Researcher: The target is adenylate kinase from Vairimorpha.

Target sequence: MSHLIIVGPPGCGKGTISKKLAKDFNFKHVSTGDLLRNTGDKNVQEILKNGNFVSDECITQLIEEELLNNSCILDGFPRTLVQAEYLEKCKDKNINISLVLLINTSEKECIRRIQNREDQREDDRDVEVIRRRLKIYHMCTEPLIEFYKERNLLVTVNGNKTKDEVYNDVLEILKRKGI

Starting minibinder sequence: SAEDERREAARAIARYLRSEARAALRYLRRRSGGDGDVTVEDIFLFLLDEYADYFSPDQLELLRRALRQ

Backbone model:
């Protein structure tokens, strides 16, 4: 089984790319948001019933279950070095990350895409709010980028192109990597 | 009730996201020597934005309220 991680700033288009790859290649799109939502409908209720909290360990166990049963595209996990180191230890369970795709989209394009979203929240119109979100993203994500770059797993994709062009670039990368 | 269960689930998720935000902030402060103006709330709101497509408007409001408490 092959496992992919997709990384990119708010507005970069990683969700669109991930979902299309999942459809075309029988990857399961796994996002932390979906796991939390599904856990909220079942496992969080069980955790609350037993007096437990949703913990980092709980999320990592849910993700590990998906990785054991499916070829996955991980979206929004890992987000910390602790989570990335956890995934590296999963090699002992025959779970291997094949590639980390960094969607490199300019600040200007991210701002434009966020401001033009259909379900726009009122604060999504304020450029300074968007810039702060991008600042936080970069601060939180830089350690992860370096972690995977040091392991020769990171490939950068130009996200400033059209959806179809970015997707075709991803397909060429997967072909070169034998995925 | 189903509504009460959704509110309890949202609070548990908010506690997880707040815990993740605190851990991320501690790590960033160690790397940068504590010179940023970034708060736990900033990182929590960033995390909430990443999950916005997966929650109902009511759930998102519960998560925002949990942050303010």

Modeller: All structures and binding changes here come from computed predictions of each variant's interface, not from measurements.

Researcher: In the first round the binder gets p.Asp37Ile/p.Asp53Glu. Good idea or bad idea?

Modeller: Bad idea; predicted binding drops. A loop loses a negative charge and an acid in helix 2 gets longer. Neither this variant nor the start can be placed reliably on the target, so contacts offer no explanation. The start remains the incumbent.

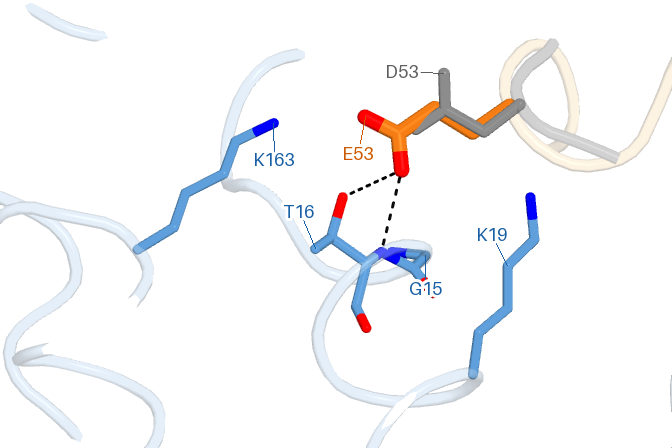
The p.Asp53Glu edit near target Gly15, Thr16, Lys19 and Lys163, with the old binder laid onto the new pose, the old side chain gray, the new one orange and target residues blue. These views use one predicted model apiece and draw its polar contacts as dashes; a bond that most other predictions lack is treated as absent in the text.

Researcher: Would p.Arg15Ile/p.Glu20Gln/p.Asp49Asn be expected to bind less well than the incumbent?

Modeller: Yes, less well in the prediction. Three charged side chains across helices 1 and 2 become neutral, but the binder's placement is still uncertain and no single edit can be blamed.

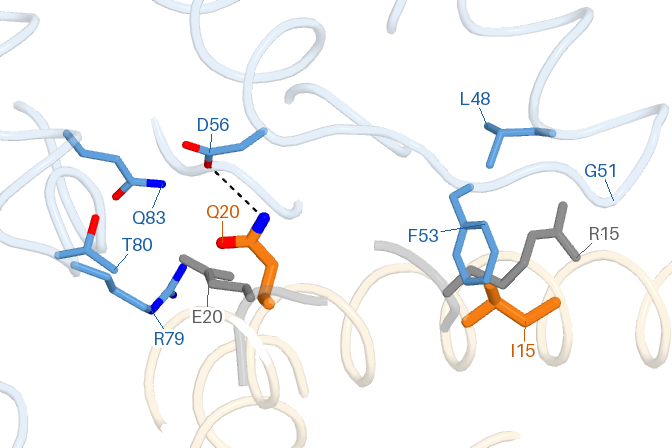
The p.Arg15Ile/p.Glu20Gln edits, with target Leu48, Phe53, Asp56, Arg79, Thr80 and Gln83.

Researcher: Suppose someone swaps in p.Glu5Pro/p.Tyr51Phe. Is that an upgrade?

Modeller: No, a predicted downgrade. Proline can disturb helix 1, while phenylalanine removes a hydroxyl from helix 2. Without a dependable pose, the cause stays open.

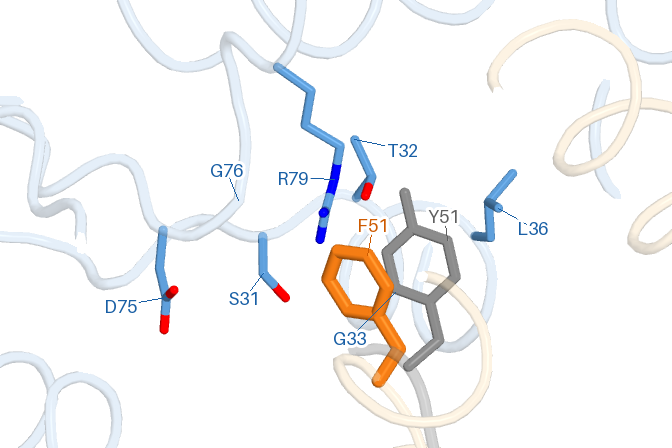
The p.Tyr51Phe edit beside target Thr32, Gly33, Leu36 and Arg79.

Researcher: How about p.Phe46Ile, good idea or bad?

Modeller: Neither, really. Modelled binding holds steady. The variant does have a definite pose, with this helix 2 isoleucine against target Arg133 and Ile136, but that is not enough to replace the start.

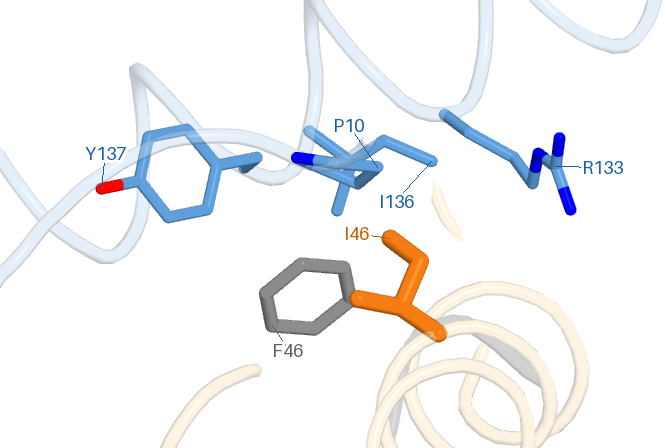
The p.Phe46Ile edit among target Pro10, Arg133, Ile136 and Tyr137.

Researcher: Would p.Glu20Ile/p.Leu47Ser/p.Asp53Phe fare worse than the incumbent?

Modeller: No, it is predicted to bind about as well. In helix 1, Ile20 rests on target Thr80. In helix 2, Ser47 hydrogen-bonds to target Arg79 and Phe53 lies against target Lys19. These plausible contacts bring no clear gain, so the start stays.

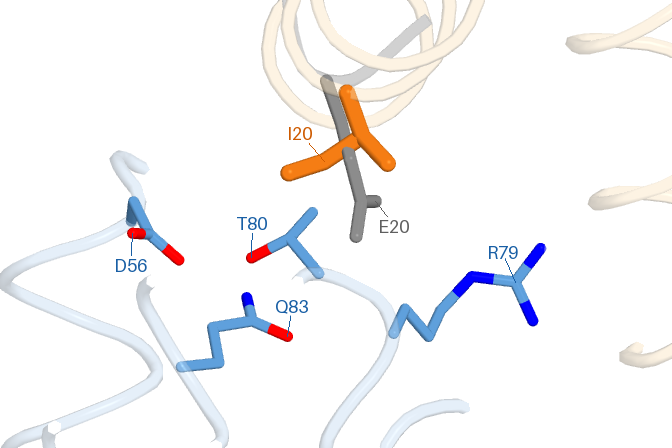
The p.Glu20Ile edit near target Asp56, Arg79, Thr80 and Gln83.

Researcher: Suppose the edits are p.Tyr16Phe/p.Tyr51Asn. An upgrade?

Modeller: No, more of a wash in the prediction. Phe16 in helix 1 nestles among target Thr32, Val54, Ser55 and Ile59, while the binder's small, polar Asn51 only grazes target Gly33. Their separate effects are unknown, and neither is kept.

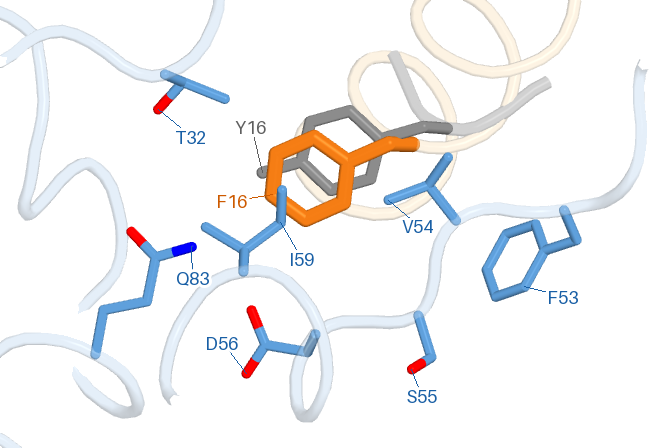
The p.Tyr16Phe edit, with target Thr32, Val54, Ser55 and Ile59.

Researcher: Is p.Ala9Leu/p.Phe46Asp a good idea or a bad one?

Modeller: A bad one; computed binding falls. Helix 1 gains bulk, and helix 2 trades a ring for a charge. Aspartate may be unwelcome where isoleucine finds nonpolar contact, but the pose is unreliable and Leu9 could also be responsible.

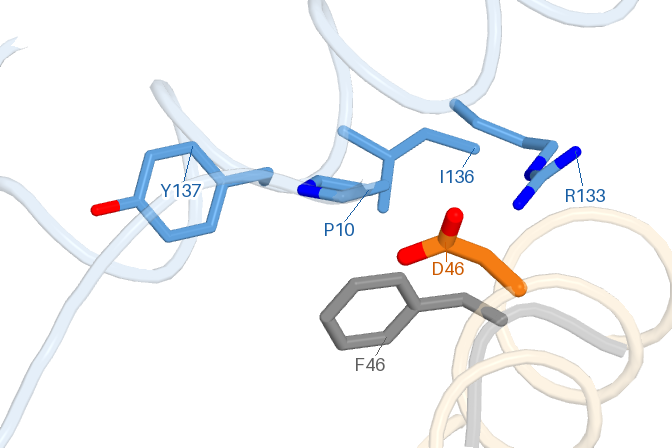
The p.Phe46Asp edit near target Pro10, Arg133, Ile136 and Tyr137.

Researcher: Would p.Phe46Leu/p.Tyr51Phe be predicted to bind less well than the incumbent?

Modeller: No, it is expected to bind far better, and it becomes the incumbent. An uncertain placement gives way to a defined one. Binder Leu46 fits among target Pro10, Arg133, Ile136 and Tyr137, and binder Phe51 covers target Thr32, Gly33 and Leu36.

Helix 2 thus meets two largely nonpolar patches. Leucine branches farther from the backbone than isoleucine and favors helices, which may help here. Phe51 also appears in the losing Pro5 variant, but nothing isolates either edit, so the credit belongs to the pair.

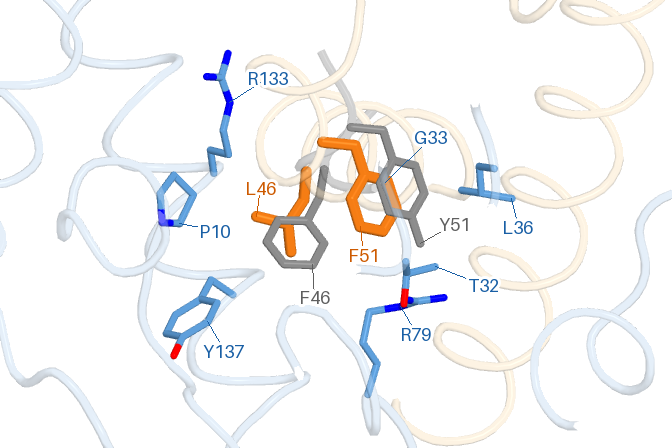
The p.Phe46Leu/p.Tyr51Phe edits, with target Pro10, Thr32, Gly33, Leu36, Arg133 and Tyr137.

Researcher: Suppose p.Asp49Ala/p.Ala52Asp goes in. Is that an upgrade?

Modeller: No, a predicted wash, so the incumbent stands. Binder Asp49 forms salt bridges with target Arg117, Arg121 and Arg133, though it sits close to the like charge of target Asp124. Alanine gives those up. A helical turn away, position 52 goes from brushing target Arg121 to bridging target Arg117. That bridge and the relieved repulsion may offset the loss.

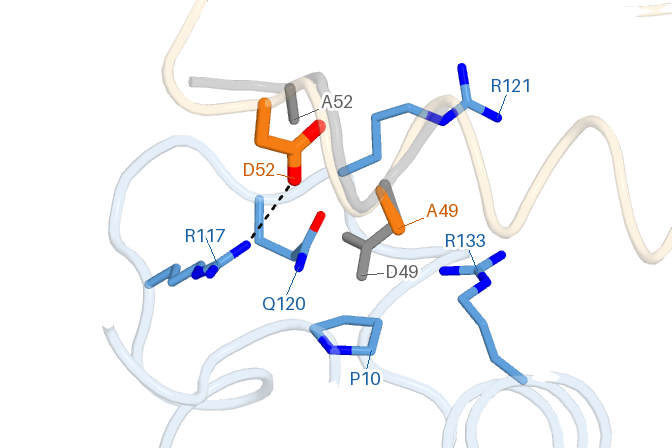
The p.Asp49Ala/p.Ala52Asp edits beside target Arg117, Arg121 and Arg133.

Researcher: And p.Ala24Asp/p.Phe51Tyr, good idea or bad?

Modeller: Neither; predicted binding is level, and the edits are dropped. Position 24 in helix 1 trades a faint touch on target Cys140 for a salt bridge to target Arg79. Elsewhere, binder Ile43 leaves target Cys140 and binder Asp49 loses target Arg121. Tyr51 covers the same patch as Phe51, suggesting that either ring can serve.

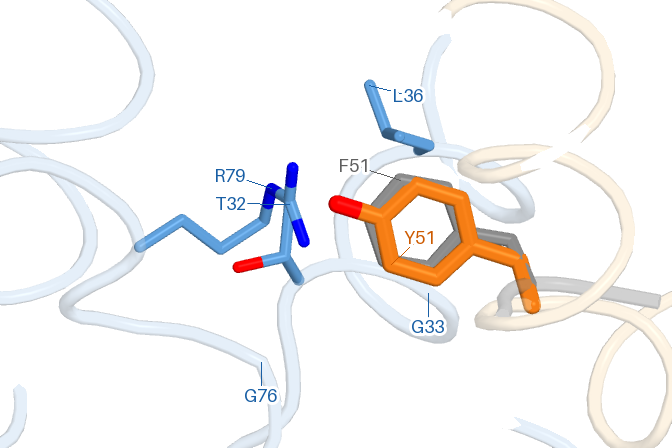
The p.Phe51Tyr edit near target Thr32, Gly33, Leu36 and Arg79.

Researcher: Would p.Val38Thr/p.Glu50Asp/p.Leu60Arg do less well than the incumbent?

Modeller: No, it is modelled to bind better, and all three edits carry forward. Asp50 in helix 2 keeps glutamate's salt bridge to target Lys14 and adds one to Arg79, apparently with less repulsion from target Asp75. In the loop, Thr38 retains target Ile136 but loses Met139.

In helix 3, position 60 goes from no stable contact to brushing target Asp119, and binder Glu61 takes over from Asp49 in bridging target Arg121. The shorter acid may suit its charged surroundings, though its share of the gain is unknown.

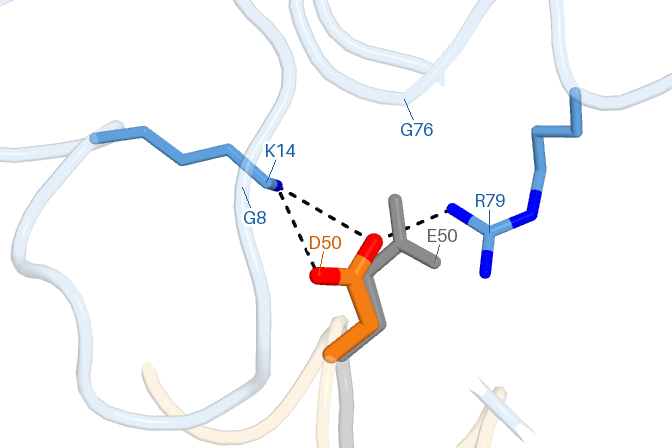
The p.Glu50Asp edit, with target Gly8, Lys14, Gly76 and Arg79.

Researcher: Say someone introduces p.Ala2Glu/p.Ser19Arg. Would that be an upgrade?

Modeller: No, a large predicted downgrade. Neither helix 1 position holds the target beforehand. Afterwards Glu2 is still free, and Arg19 only skims target Val54 and Ser55. New contacts even appear elsewhere, so the contacts do not explain the drop.

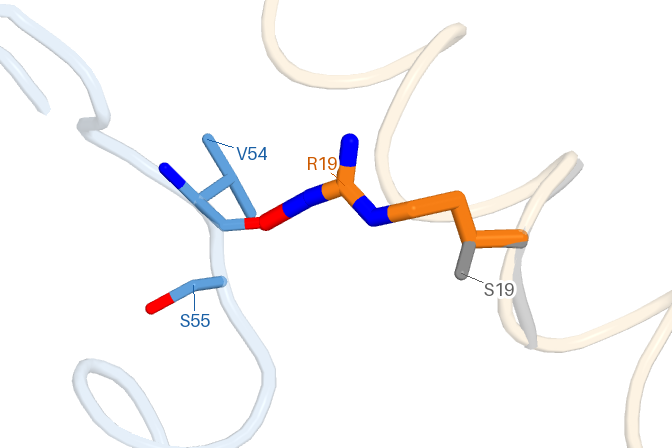
The p.Ser19Arg edit beside target Val54 and Ser55.

Researcher: What about p.Leu45Asn, good idea or bad?

Modeller: Bad idea; expected affinity declines. Both side chains merely brush target Arg133, but the salt bridges from binder Asp37 to target Arg132 and binder Glu61 to target Arg121 disappear. Asparagine is polar and a poorer helix former, so leucine may be supporting the binder's own shape.

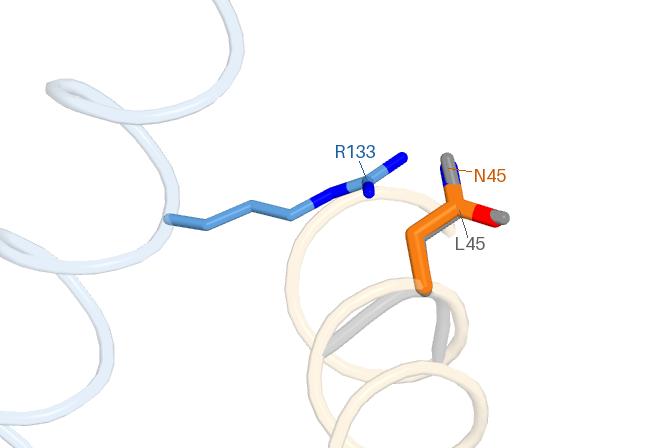
The p.Leu45Asn edit near target Arg133.

Researcher: Would p.Asp53Glu alone be expected to bind less well than the incumbent?

Modeller: No, predicted binding improves, making this the incumbent. Aspartate has no lasting partner, whereas glutamate forms a salt bridge with target Lys19, probably thanks to its extra reach. Binder Tyr54 also shifts from target His29 and Asp75 to Arg37. The same edit is part of the first round's loss, but there it accompanies Ile37 on a different background.

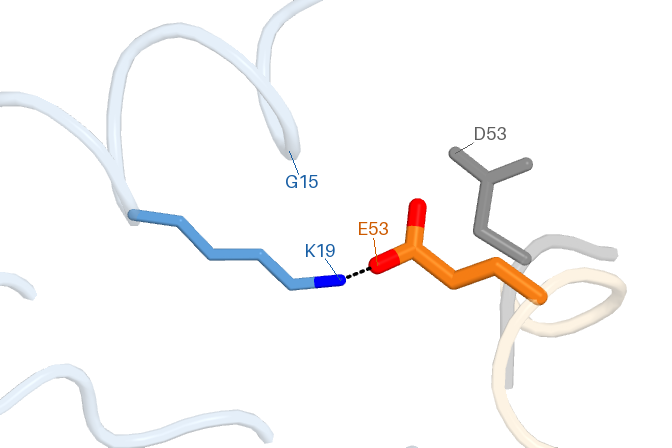
The p.Asp53Glu edit, with target Gly15 and Lys19.

Researcher: Suppose p.Tyr27Phe is swapped in. An upgrade?

Modeller: No, a steep downgrade in modelled binding. This helix 1 ring still lies on target Pro143 and adds Leu81, while binder Asp49 gains a bridge to target Arg133. Those contacts do not account for the loss. Only the hydroxyl is removed, so it seems to matter, for reasons that remain unclear.

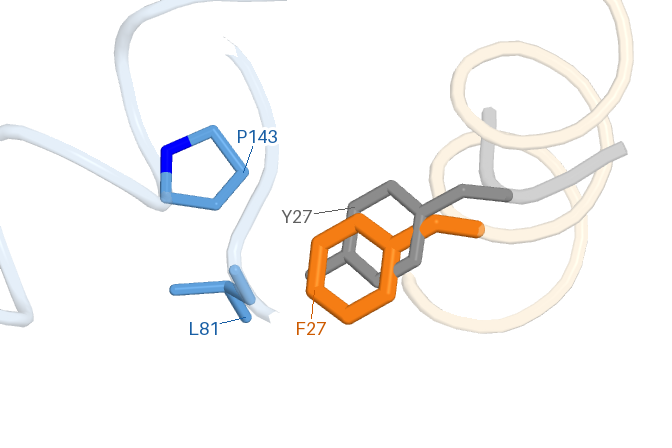
The p.Tyr27Phe edit beside target Leu81 and Pro143.

Researcher: Take p.Leu47Trp/p.Glu53Asp. Good idea or bad?

Modeller: Good idea; predicted affinity rises, and both edits are kept. Binder Leu47 leans on target Arg79, and tryptophan extends that contact to Thr80. Helix 1 also gains contacts with target Leu36, Gly40 and Asp56.

Returning to Asp53 gives up the bridge to target Lys19, and binder Asp50 loses its bridge to target Arg79. A broad aromatic ring suits an arginine neighbor and may outweigh these losses, although tryptophan is not tested alone.

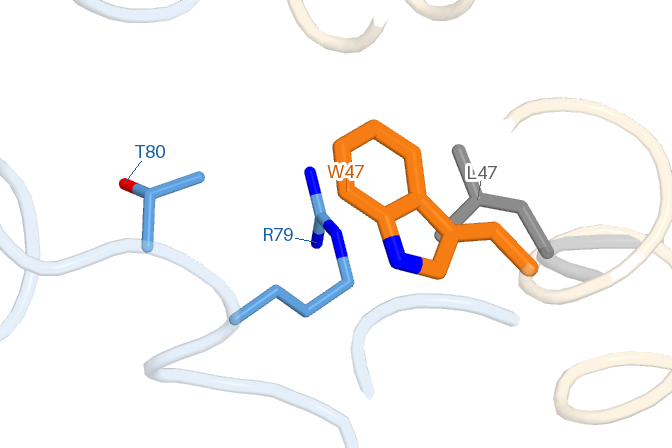
The p.Leu47Trp edit, with target Arg79 and Thr80.

Researcher: Would p.Glu5Arg/p.Ala12Leu/p.Trp47Phe fare worse than the incumbent?

Modeller: Yes, it is predicted to bind less well. Binder position 5 loses its hydrogen bond to target Gln45, and the smaller ring at 47 keeps target Arg79 but not Thr80. Binder position 12 moves from grazing target Val54 to resting on Leu48, while other helix 1 contacts with target Gly40, Asp56 and Pro143 vanish. This fits a preference for tryptophan, but any of the edits could contribute.

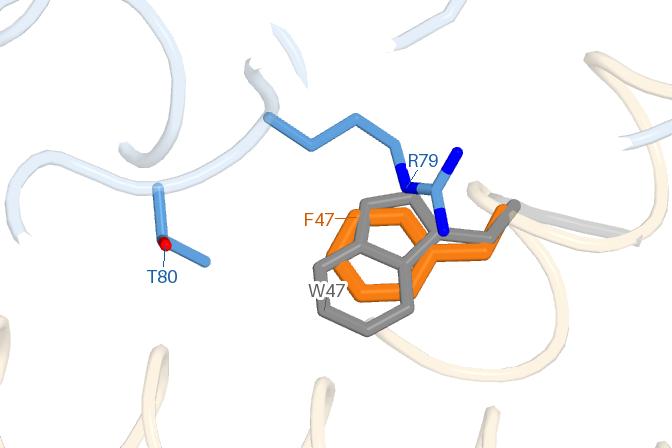
The p.Trp47Phe edit, with target Arg79 and Thr80.

Researcher: Suppose someone tries p.Ala9Phe/p.Asp53Glu. Is that an upgrade?

Modeller: No, computed binding is about even, so the incumbent stays. Binder Ala9 touches target Gly40; phenylalanine adds target Thr39 and Asn52, but binder Ile13 loses its own contact with Gly40. Binder Glu53 restores the bridge to target Lys19. The edits may cancel, or that bridge may matter less in this background.

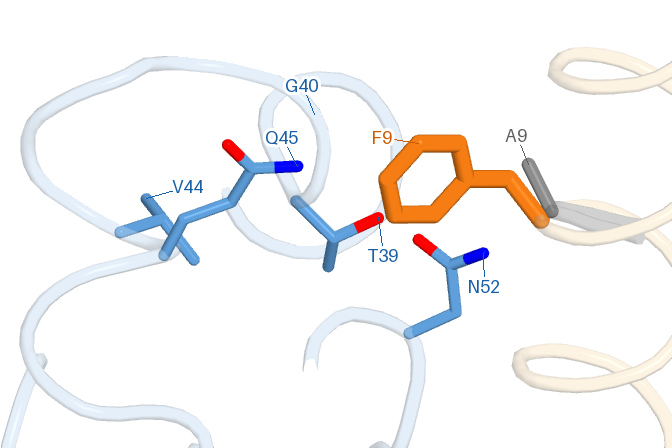
The p.Ala9Phe edit near target Thr39, Gly40 and Asn52.

Researcher: Which design comes out best overall?

Modeller: The one carrying p.Val38Thr/p.Phe46Leu/p.Leu47Trp/p.Glu50Asp/p.Tyr51Phe/p.Leu60Arg. It is predicted to bind far better than the start, with a confidently modelled interface.

Final sequence: SAEDERREAARAIARYLRSEARAALRYLRRRSGGDGDTTVEDIFLLWLDDFADYFSPDQRELLRRALRQ

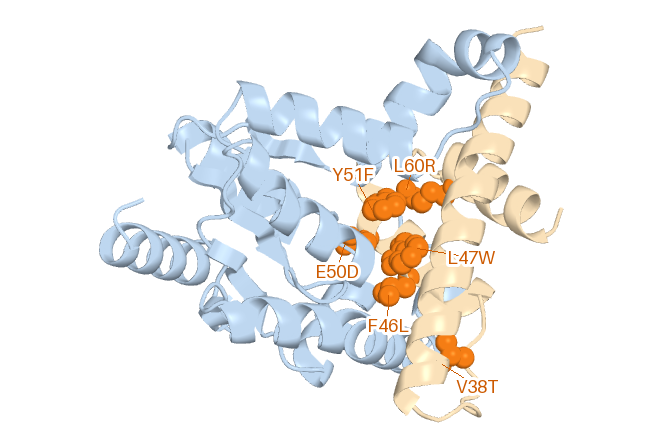
The whole final complex, with the target pale blue, the binder pale orange and side chains that differ from the start as orange spheres.

Researcher: So what does this target want from a binder?

Modeller: The predictions favor a nonpolar face on helix 2: leucine at 46 against target Pro10, Ile136 and Tyr137, tryptophan at 47 over target Arg79 and Thr80, and an aromatic ring at 51 on target Thr32, Gly33 and Leu36. Helix 1 widens the interface, with Tyr16 on the target patch around Val54 and Ile59, and Tyr27 on target Leu81 and Pro143.

Around that face, they favor acids opposite the target's basic residues. Binder Asp37 and Asp42 pair with target Arg132, Asp49 with target Arg117, Asp50 with target Lys14, and Glu61 with target Arg121. There seems to be some freedom here, since the acid at 49 can move to 52, and Glu53 helps in one background without being required.

The predictions argue most directly against removing the hydroxyl from binder Tyr27 or putting asparagine at 45. Aspartate at 46, proline at 5 and the pairing of Glu2 with Arg19 also look risky, though each comes from a round with several edits. Added contacts alone are a poor guide, because both of the large predicted losses come with new ones.